A nanobody against a bacterial globin-sensor protein

The target is a bacterial globin-sensor domain-containing protein, possibly a single domain of it: MSERQVVDTDTAQEFMSQILDVVDVERLAGIATELEAKSAWFQERLTSAALASMTSDGFEELLGRVFATRGKTRKTLLAMPFEDVRAWMADLLYGDDELPVRFQRFADHLDGVADNLRIDFASELLHFNDPERHWLWTRWMWDPKTKTGSVPLVTYAEYDLGGETAAEVYMKIGRAVAFVHEVGGAAGFQTISRSIFGTDVFLCCVYVVYAYTVLKMRMTQEFNKVMPGLTEFCRRLLGLHRKGPQVAAAPGA

The starting binder is a 125-residue nanobody, numbered sequentially along its chain: QVQLVETGGGLVQPGGSLRLSCTASGFDVDDINMNWVRQAPGKGLEWLSGIIEILESYYYADSVKGRFTISRDNAKNTLYLQMNSLQPDDTAVYFCAKDLEDDVLAFLLGDIDIWGQGTQVTVSS

Predicted complex (target, then binder):
């Protein structure tokens, strides 16, 4: 199956035009550079040797950089026996089995974590540790429950992203993202970055533009004034606003 | 069993303050988008404030921005609405509401899963 049968390049191009109406490409390239820095940080800490010697404090620092490990998910993961979680991460990243098997096994271990957040966490570890070989899958890219996300917004409706298991869907998302990446020149988003991080930023911006459109259609114009701007929204969805454990309590405690 | 119970309503004079509480059971308030909505006598529902969980951010309708503050206490599994500078047209039944899903699009699609019973706020001299 070719990218022409999967990706609606005209729609991707229309989204890129709408994105550039709100933000210049230099700001988007800056976000891609932040993703490169995040990935470099992950690669230093998730080598086989570094993971084997990781302490619980190092694990807590890692969770502060992962989008999926916010709030309750962070607490749940920190309450697990750290040696077990470290072993599960090592299997996910470096195990001998095929990627779909390792992905599913990792997700299945995370008892007490919401299904979508197990998937988000697994894909963030894989992607930022090895962006050339592994892709990001977050719910804003594709949520099987609601059938929403940025990937279906730029692919034809006939392209089925469904599956019976998380591992099956993960592999389908990877194929779709690869096709989206290949149309980056024709769609215009390659100007953000030639790397996969340019595609990550583009797909994130597609979600944000769509969310603002739905918000504007559903709610009064006042609502748009309280949302973060496009770049801050994207940075939040990409976990770039997270730099470590958050100490502040919820307001109104 | 999933349930939301609002408390803290009552009679208050113009310019006064109230804090509404919404205690959840059957789910954790920090896992999902949460909202405050009101219904004035003879009027439709008006969304006031919400937490969009995936953004870790709080949002307000212009009609209450600067006067109302949404917050939550995860240890008590409780959502709050601090209401200051109350005026007669703030008189309404106030509801907390849980979205069906915890993402931005679910919030915007308006897929409310569970409503509370509501608490009456009356602002009069």

The target's site combines hydrophobic residues, including Phe67, Tyr207, Phe223, Phe233 and Leu237, with charged ones, including Arg70, Lys72, Arg139 and Asp143. The nanobody meets it with all three binding loops, CDR1 to CDR3. Every structure and outcome here is computed, and none is measured. Each step edits the current lead, the best binder so far.

Problem: We need a binder at least as good as the starting design. Does Glu56Gln, in CDR2, clear that bar?

Solution: No, it is predicted to fall short. Glu56 forms a salt bridge with target Arg242 and a hydrogen bond with His241. Glutamine has a similar shape without the charge, so losing the bridge may be the cost, though the variant cannot be placed reliably.

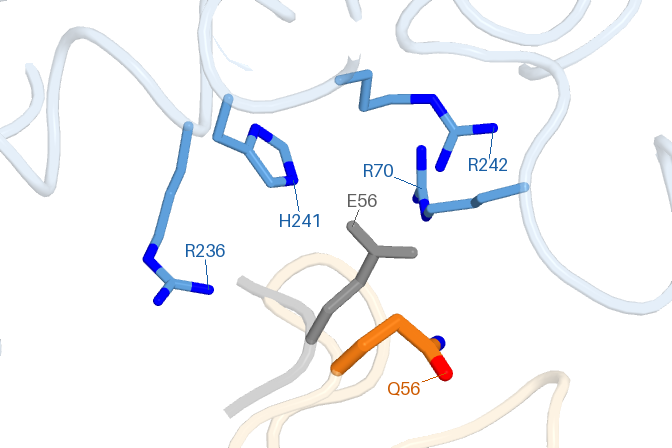
Glu56Gln laid onto the earlier pose, with the old side chain gray, the new one orange, and target Arg70, His241 and Arg242 blue. In every panel, a dashed line is a polar contact in that particular model; the discussion ignores those that don't recur across predictions.

Problem: Does Ser57Gln, in CDR2, strengthen or weaken the complex?

Solution: It weakens the modelled complex. Ser57 only grazes target Arg236, and the variant's pose is uncertain, so the contacts leave this result unexplained.

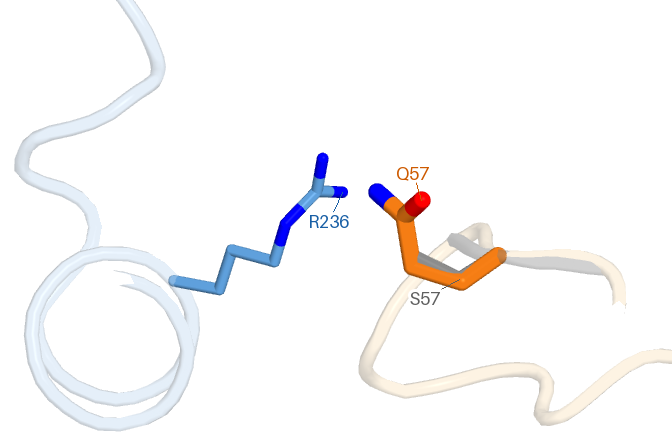
Ser57Gln laid onto the earlier pose, beside target Arg236.

Problem: Does Asp103Thr, in CDR3, do anything to binding at all?

Solution: Yes, it greatly strengthens predicted binding, and this variant becomes the current lead. Asp103 rests against target Arg139 but also lies near the negative Asp143. Threonine keeps the arginine contact and probably relieves the repulsion. The pose shifts, and binder Leu55 gains target Met227 and Pro228 while losing Leu237.

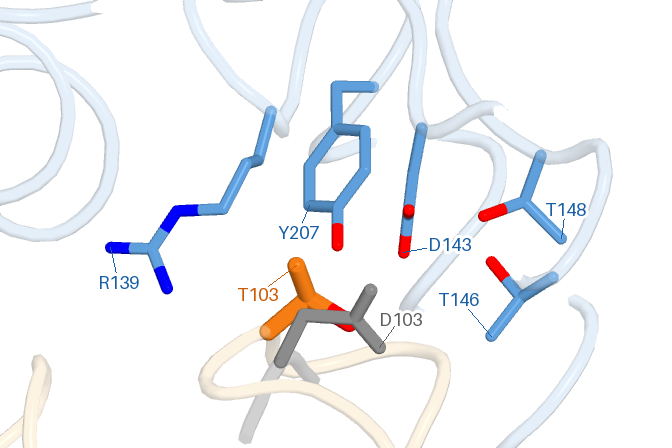
Asp103Thr with target Arg139 and Asp143.

Problem: Does Asp31Gln, in CDR1, at least match the current lead?

Solution: Yes, it is predicted to surpass it, and the edit is carried forward. In the lead, Asp31 only brushes target Arg70, Gly71 and Lys72. Glutamine hydrogen-bonds to target Thr73, perhaps thanks to its longer reach, and binder Asp28 regains a salt bridge with target Lys72.

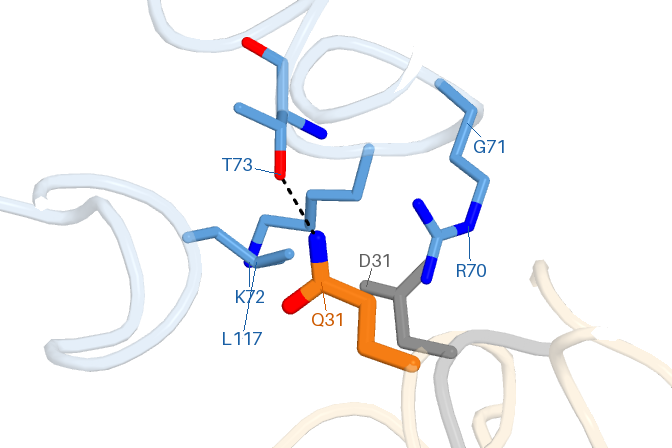
Asp31Gln with target Lys72, Thr73 and Leu117.

Problem: Do Leu100Phe and Thr103Ser, both in CDR3, strengthen or weaken the complex?

Solution: They weaken it greatly in the prediction, so the lead stands. Leu100 lies against target Lys145 and Thr146, whereas phenylalanine finds no steady partner. Serine, lacking threonine's methyl group, loses the packing against target Arg139. Either loss could be responsible.

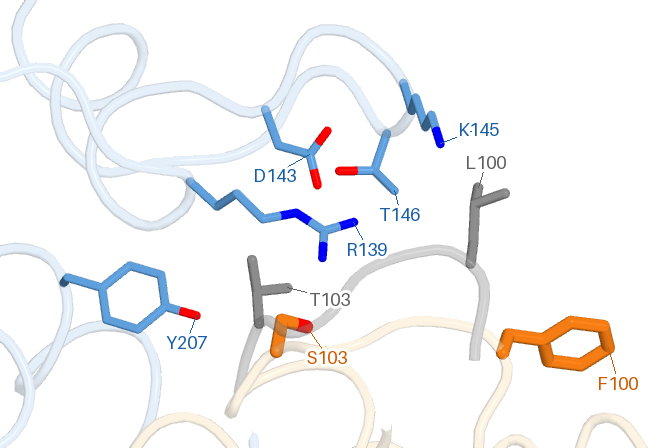
Leu100Phe and Thr103Ser with target Arg139, Lys145 and Thr146.

Problem: Does Ile54Phe, in CDR2, affect binding at all?

Solution: Yes, it weakens predicted binding. Phenylalanine keeps isoleucine's partners, target Phe67 and Leu237, and adds Trp140. However, the pose shifts and binder Tyr59 and Leu100 lose contacts, suggesting that the ring fits at the expense of packing elsewhere.

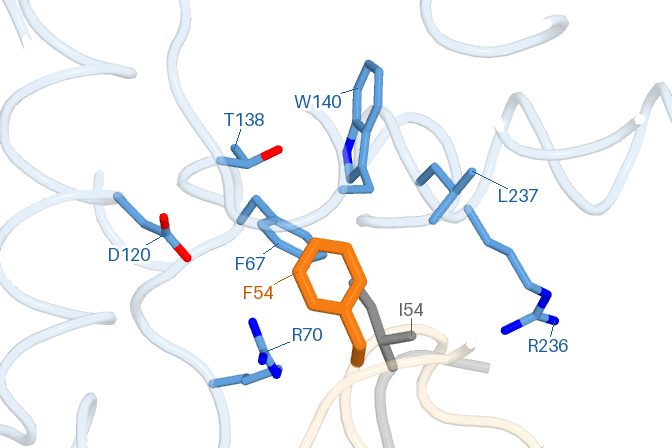
Ile54Phe with target Phe67, Trp140 and Leu237.

Problem: Does Ala106Leu, in CDR3, clear the bar set by the current lead?

Solution: No, it is predicted to fall far short. Ala106 makes only glancing contact with target Thr146, and the variant has no dependable pose. The loop may need a small residue here, but the contacts cannot tell us.

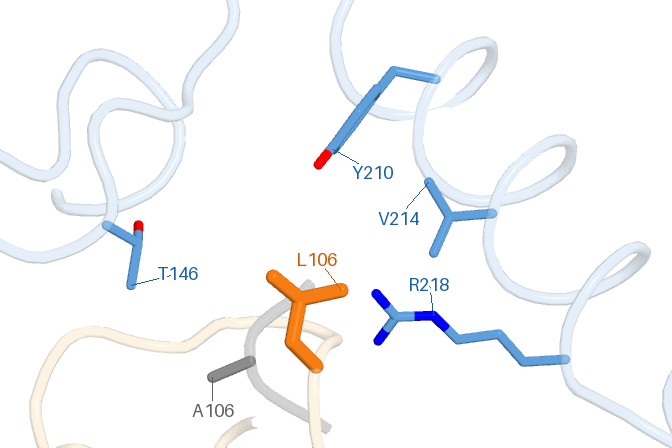
Ala106Leu with target Thr146, Tyr210 and Val214.

Problem: Do Tyr59Trp in CDR2 and Leu109Gly in CDR3 make the complex stronger or weaker?

Solution: Much weaker, as modelled. Tryptophan keeps target Val226 and Met227 but trades Phe223 for Pro228. Glycine gains a backbone hydrogen bond to target Arg218, yet gives up leucine's contact with target Val214 and may loosen the loop. This step cannot separate the two effects.

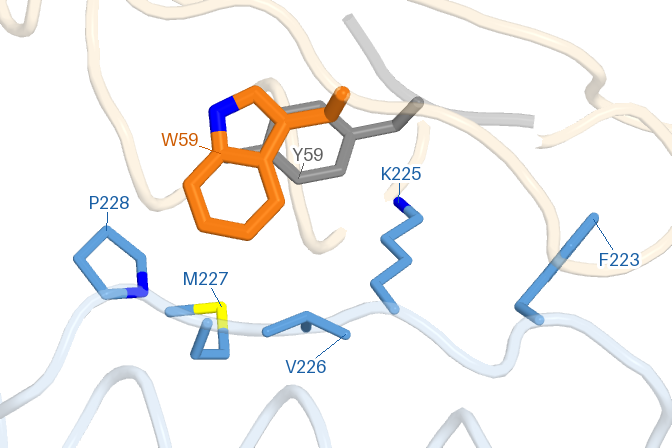
Tyr59Trp with target Phe223, Val226, Met227 and Pro228.

Problem: Does Asp102Gln, in CDR3, do anything to binding?

Solution: Not really. Predicted binding is about the same, and the lead keeps Asp102. A salt bridge with target Arg70 gives way to a hydrogen bond with target Asn116, apparently a fair exchange.

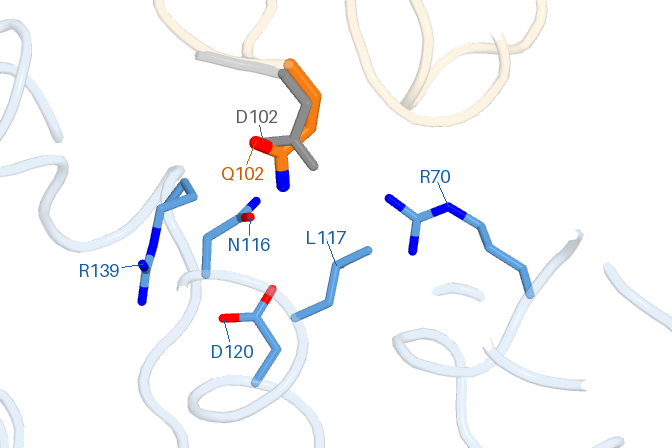
Asp102Gln with target Arg70 and Asn116.

Problem: Is the Ile54Thr variant, in CDR2, at least as good as the current lead?

Solution: No, its computed binding is far weaker. Threonine is branched like isoleucine but smaller and polar. It loses the packing against target Phe67 and Leu237, and the pose shifts. Taken with the phenylalanine result, this suggests that the patch suits a medium-sized hydrophobic side chain.

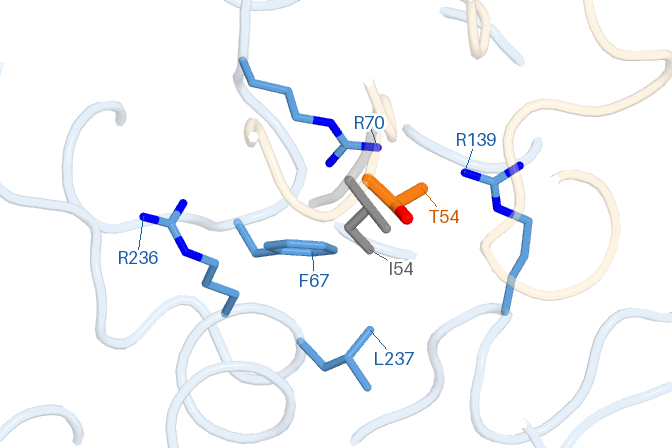
Ile54Thr with target Phe67, Arg70 and Leu237.

Problem: Does Tyr59Trp, now paired with Glu101Trp in CDR3, strengthen or weaken the complex?

Solution: The pair is predicted to weaken it greatly. In the lead, Tyr59 covers target Phe223, Val226 and Met227, while Glu101 forms a salt bridge with target Lys145. Two bulky rings may be hard to accommodate, but without a reliable pose we cannot assign a cause.

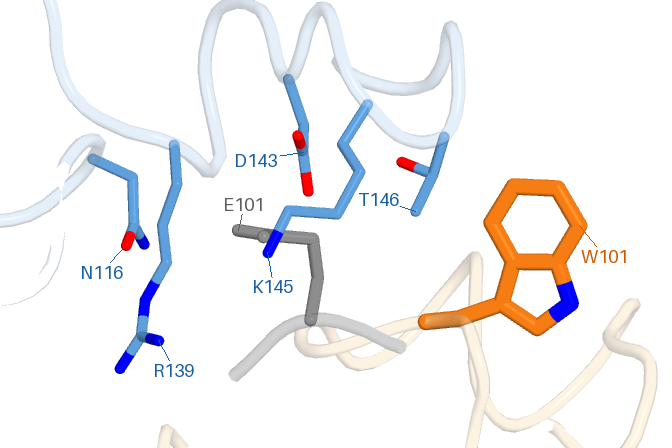
Glu101Trp with target Asp143, Lys145 and Thr146.

Problem: Do Glu101Arg and Val104Tyr, in CDR3, change binding at all?

Solution: Yes, predicted binding drops sharply. Arginine could bring a positive charge near target Lys145, and tyrosine could crowd the space where Val104 meets target Tyr207 and Phe233. Both ideas are tentative, since the variant's placement is unresolved.

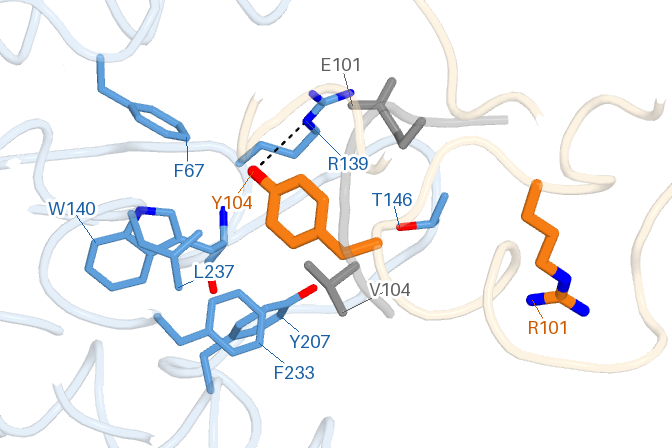
Glu101Arg and Val104Tyr with target Arg139, Tyr207 and Phe233.

Problem: Do Val104Met and Leu105Thr, in CDR3, keep the binder up to the lead's standard?

Solution: No, it is expected to fall far below. Both backbones still hydrogen-bond to target Tyr207, but the pose shifts. Methionine exchanges target Phe233 for Arg139 and Trp140. Leucine nestles among target Thr148, Tyr207, Tyr210 and Ala211, while threonine packs only against Tyr210. The backbone bonds alone seem insufficient.

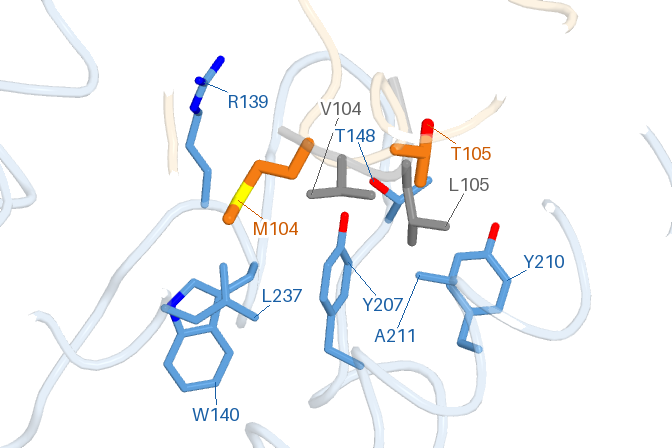
Val104Met and Leu105Thr with target Trp140, Tyr207, Tyr210 and Ala211.

Problem: Does Leu108Phe, in CDR3, strengthen or weaken the complex?

Solution: It greatly weakens the modelled complex. Leucine touches target Ala211 and Phe223, and its backbone hydrogen-bonds to target Arg218. Phenylalanine exchanges these for target Met227, possibly because its rigid ring cannot fit leucine's place.

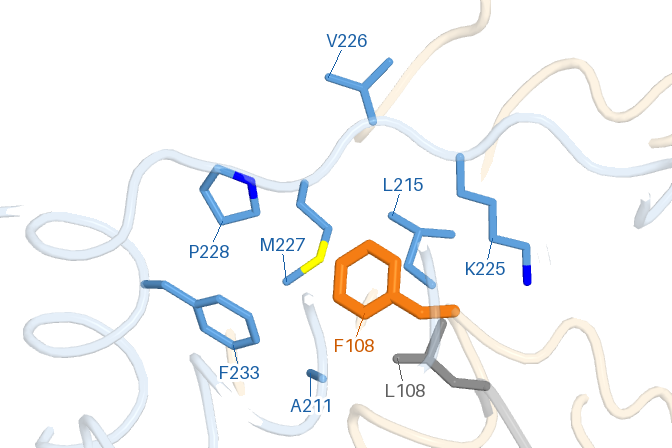
Leu108Phe with target Ala211, Leu215 and Met227.

Problem: Do Asp28Tyr in CDR1 and Glu101Ser in CDR3 together clear the current lead's bar?

Solution: Yes, the variant is predicted to surpass it, and both edits are kept. Tyrosine stays against target Lys72 without the salt bridge. Serine gives up the bridge to target Lys145, but hydrogen-bonds to target Asp143, where glutamate had placed a like charge. Relief of that repulsion is plausible, though neither edit is tested alone.

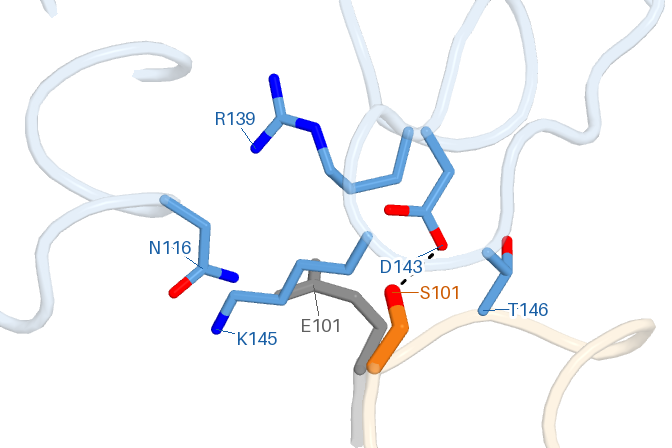
Glu101Ser with target Asp143, Lys145 and Thr146.

The best design overall carries Asp28Tyr, Asp31Gln, Glu101Ser and Asp103Thr. Its interface is modelled with confidence, and its predicted binding is far better than the start's.

Its sequence is: QVQLVETGGGLVQPGGSLRLSCTASGFYVDQINMNWVRQAPGKGLEWLSGIIEILESYYYADSVKGRFTISRDNAKNTLYLQMNSLQPDDTAVYFCAKDLSDTVLAFLLGDIDIWGQGTQVTVSS

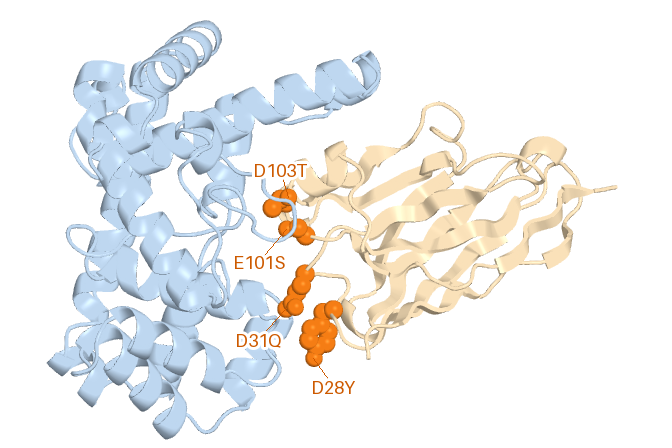
The final complex, with the target pale blue, the binder pale orange, and the side chains that differ from the start as orange spheres.

What, then, does this target want? The predictions favor closely fitted hydrophobic side chains. In CDR2, binder Ile54 meets target Phe67 and Leu237, binder Leu55 meets target Phe233, and binder Tyr59 meets target Phe223. In CDR3, the aliphatic Val104, Leu105, Leu108 and Leu109 cover the target's surface around Tyr207, Ala211 and Val214, while binder Leu100 rests on target Lys145 and Thr146. Of these positions, only 54 and 108 are tested by single edits.

Near target Asp143, the predictions favor small, neutral polar residues: threonine at binder position 103 and, less certainly, serine at 101. They also favor glutamine at binder position 31 and glutamate at 56, while 102 accepts aspartate or glutamine. They count against negative charge beside target Asp143, a small polar residue at binder position 54, and added bulk at 54, 57, 106 or 108.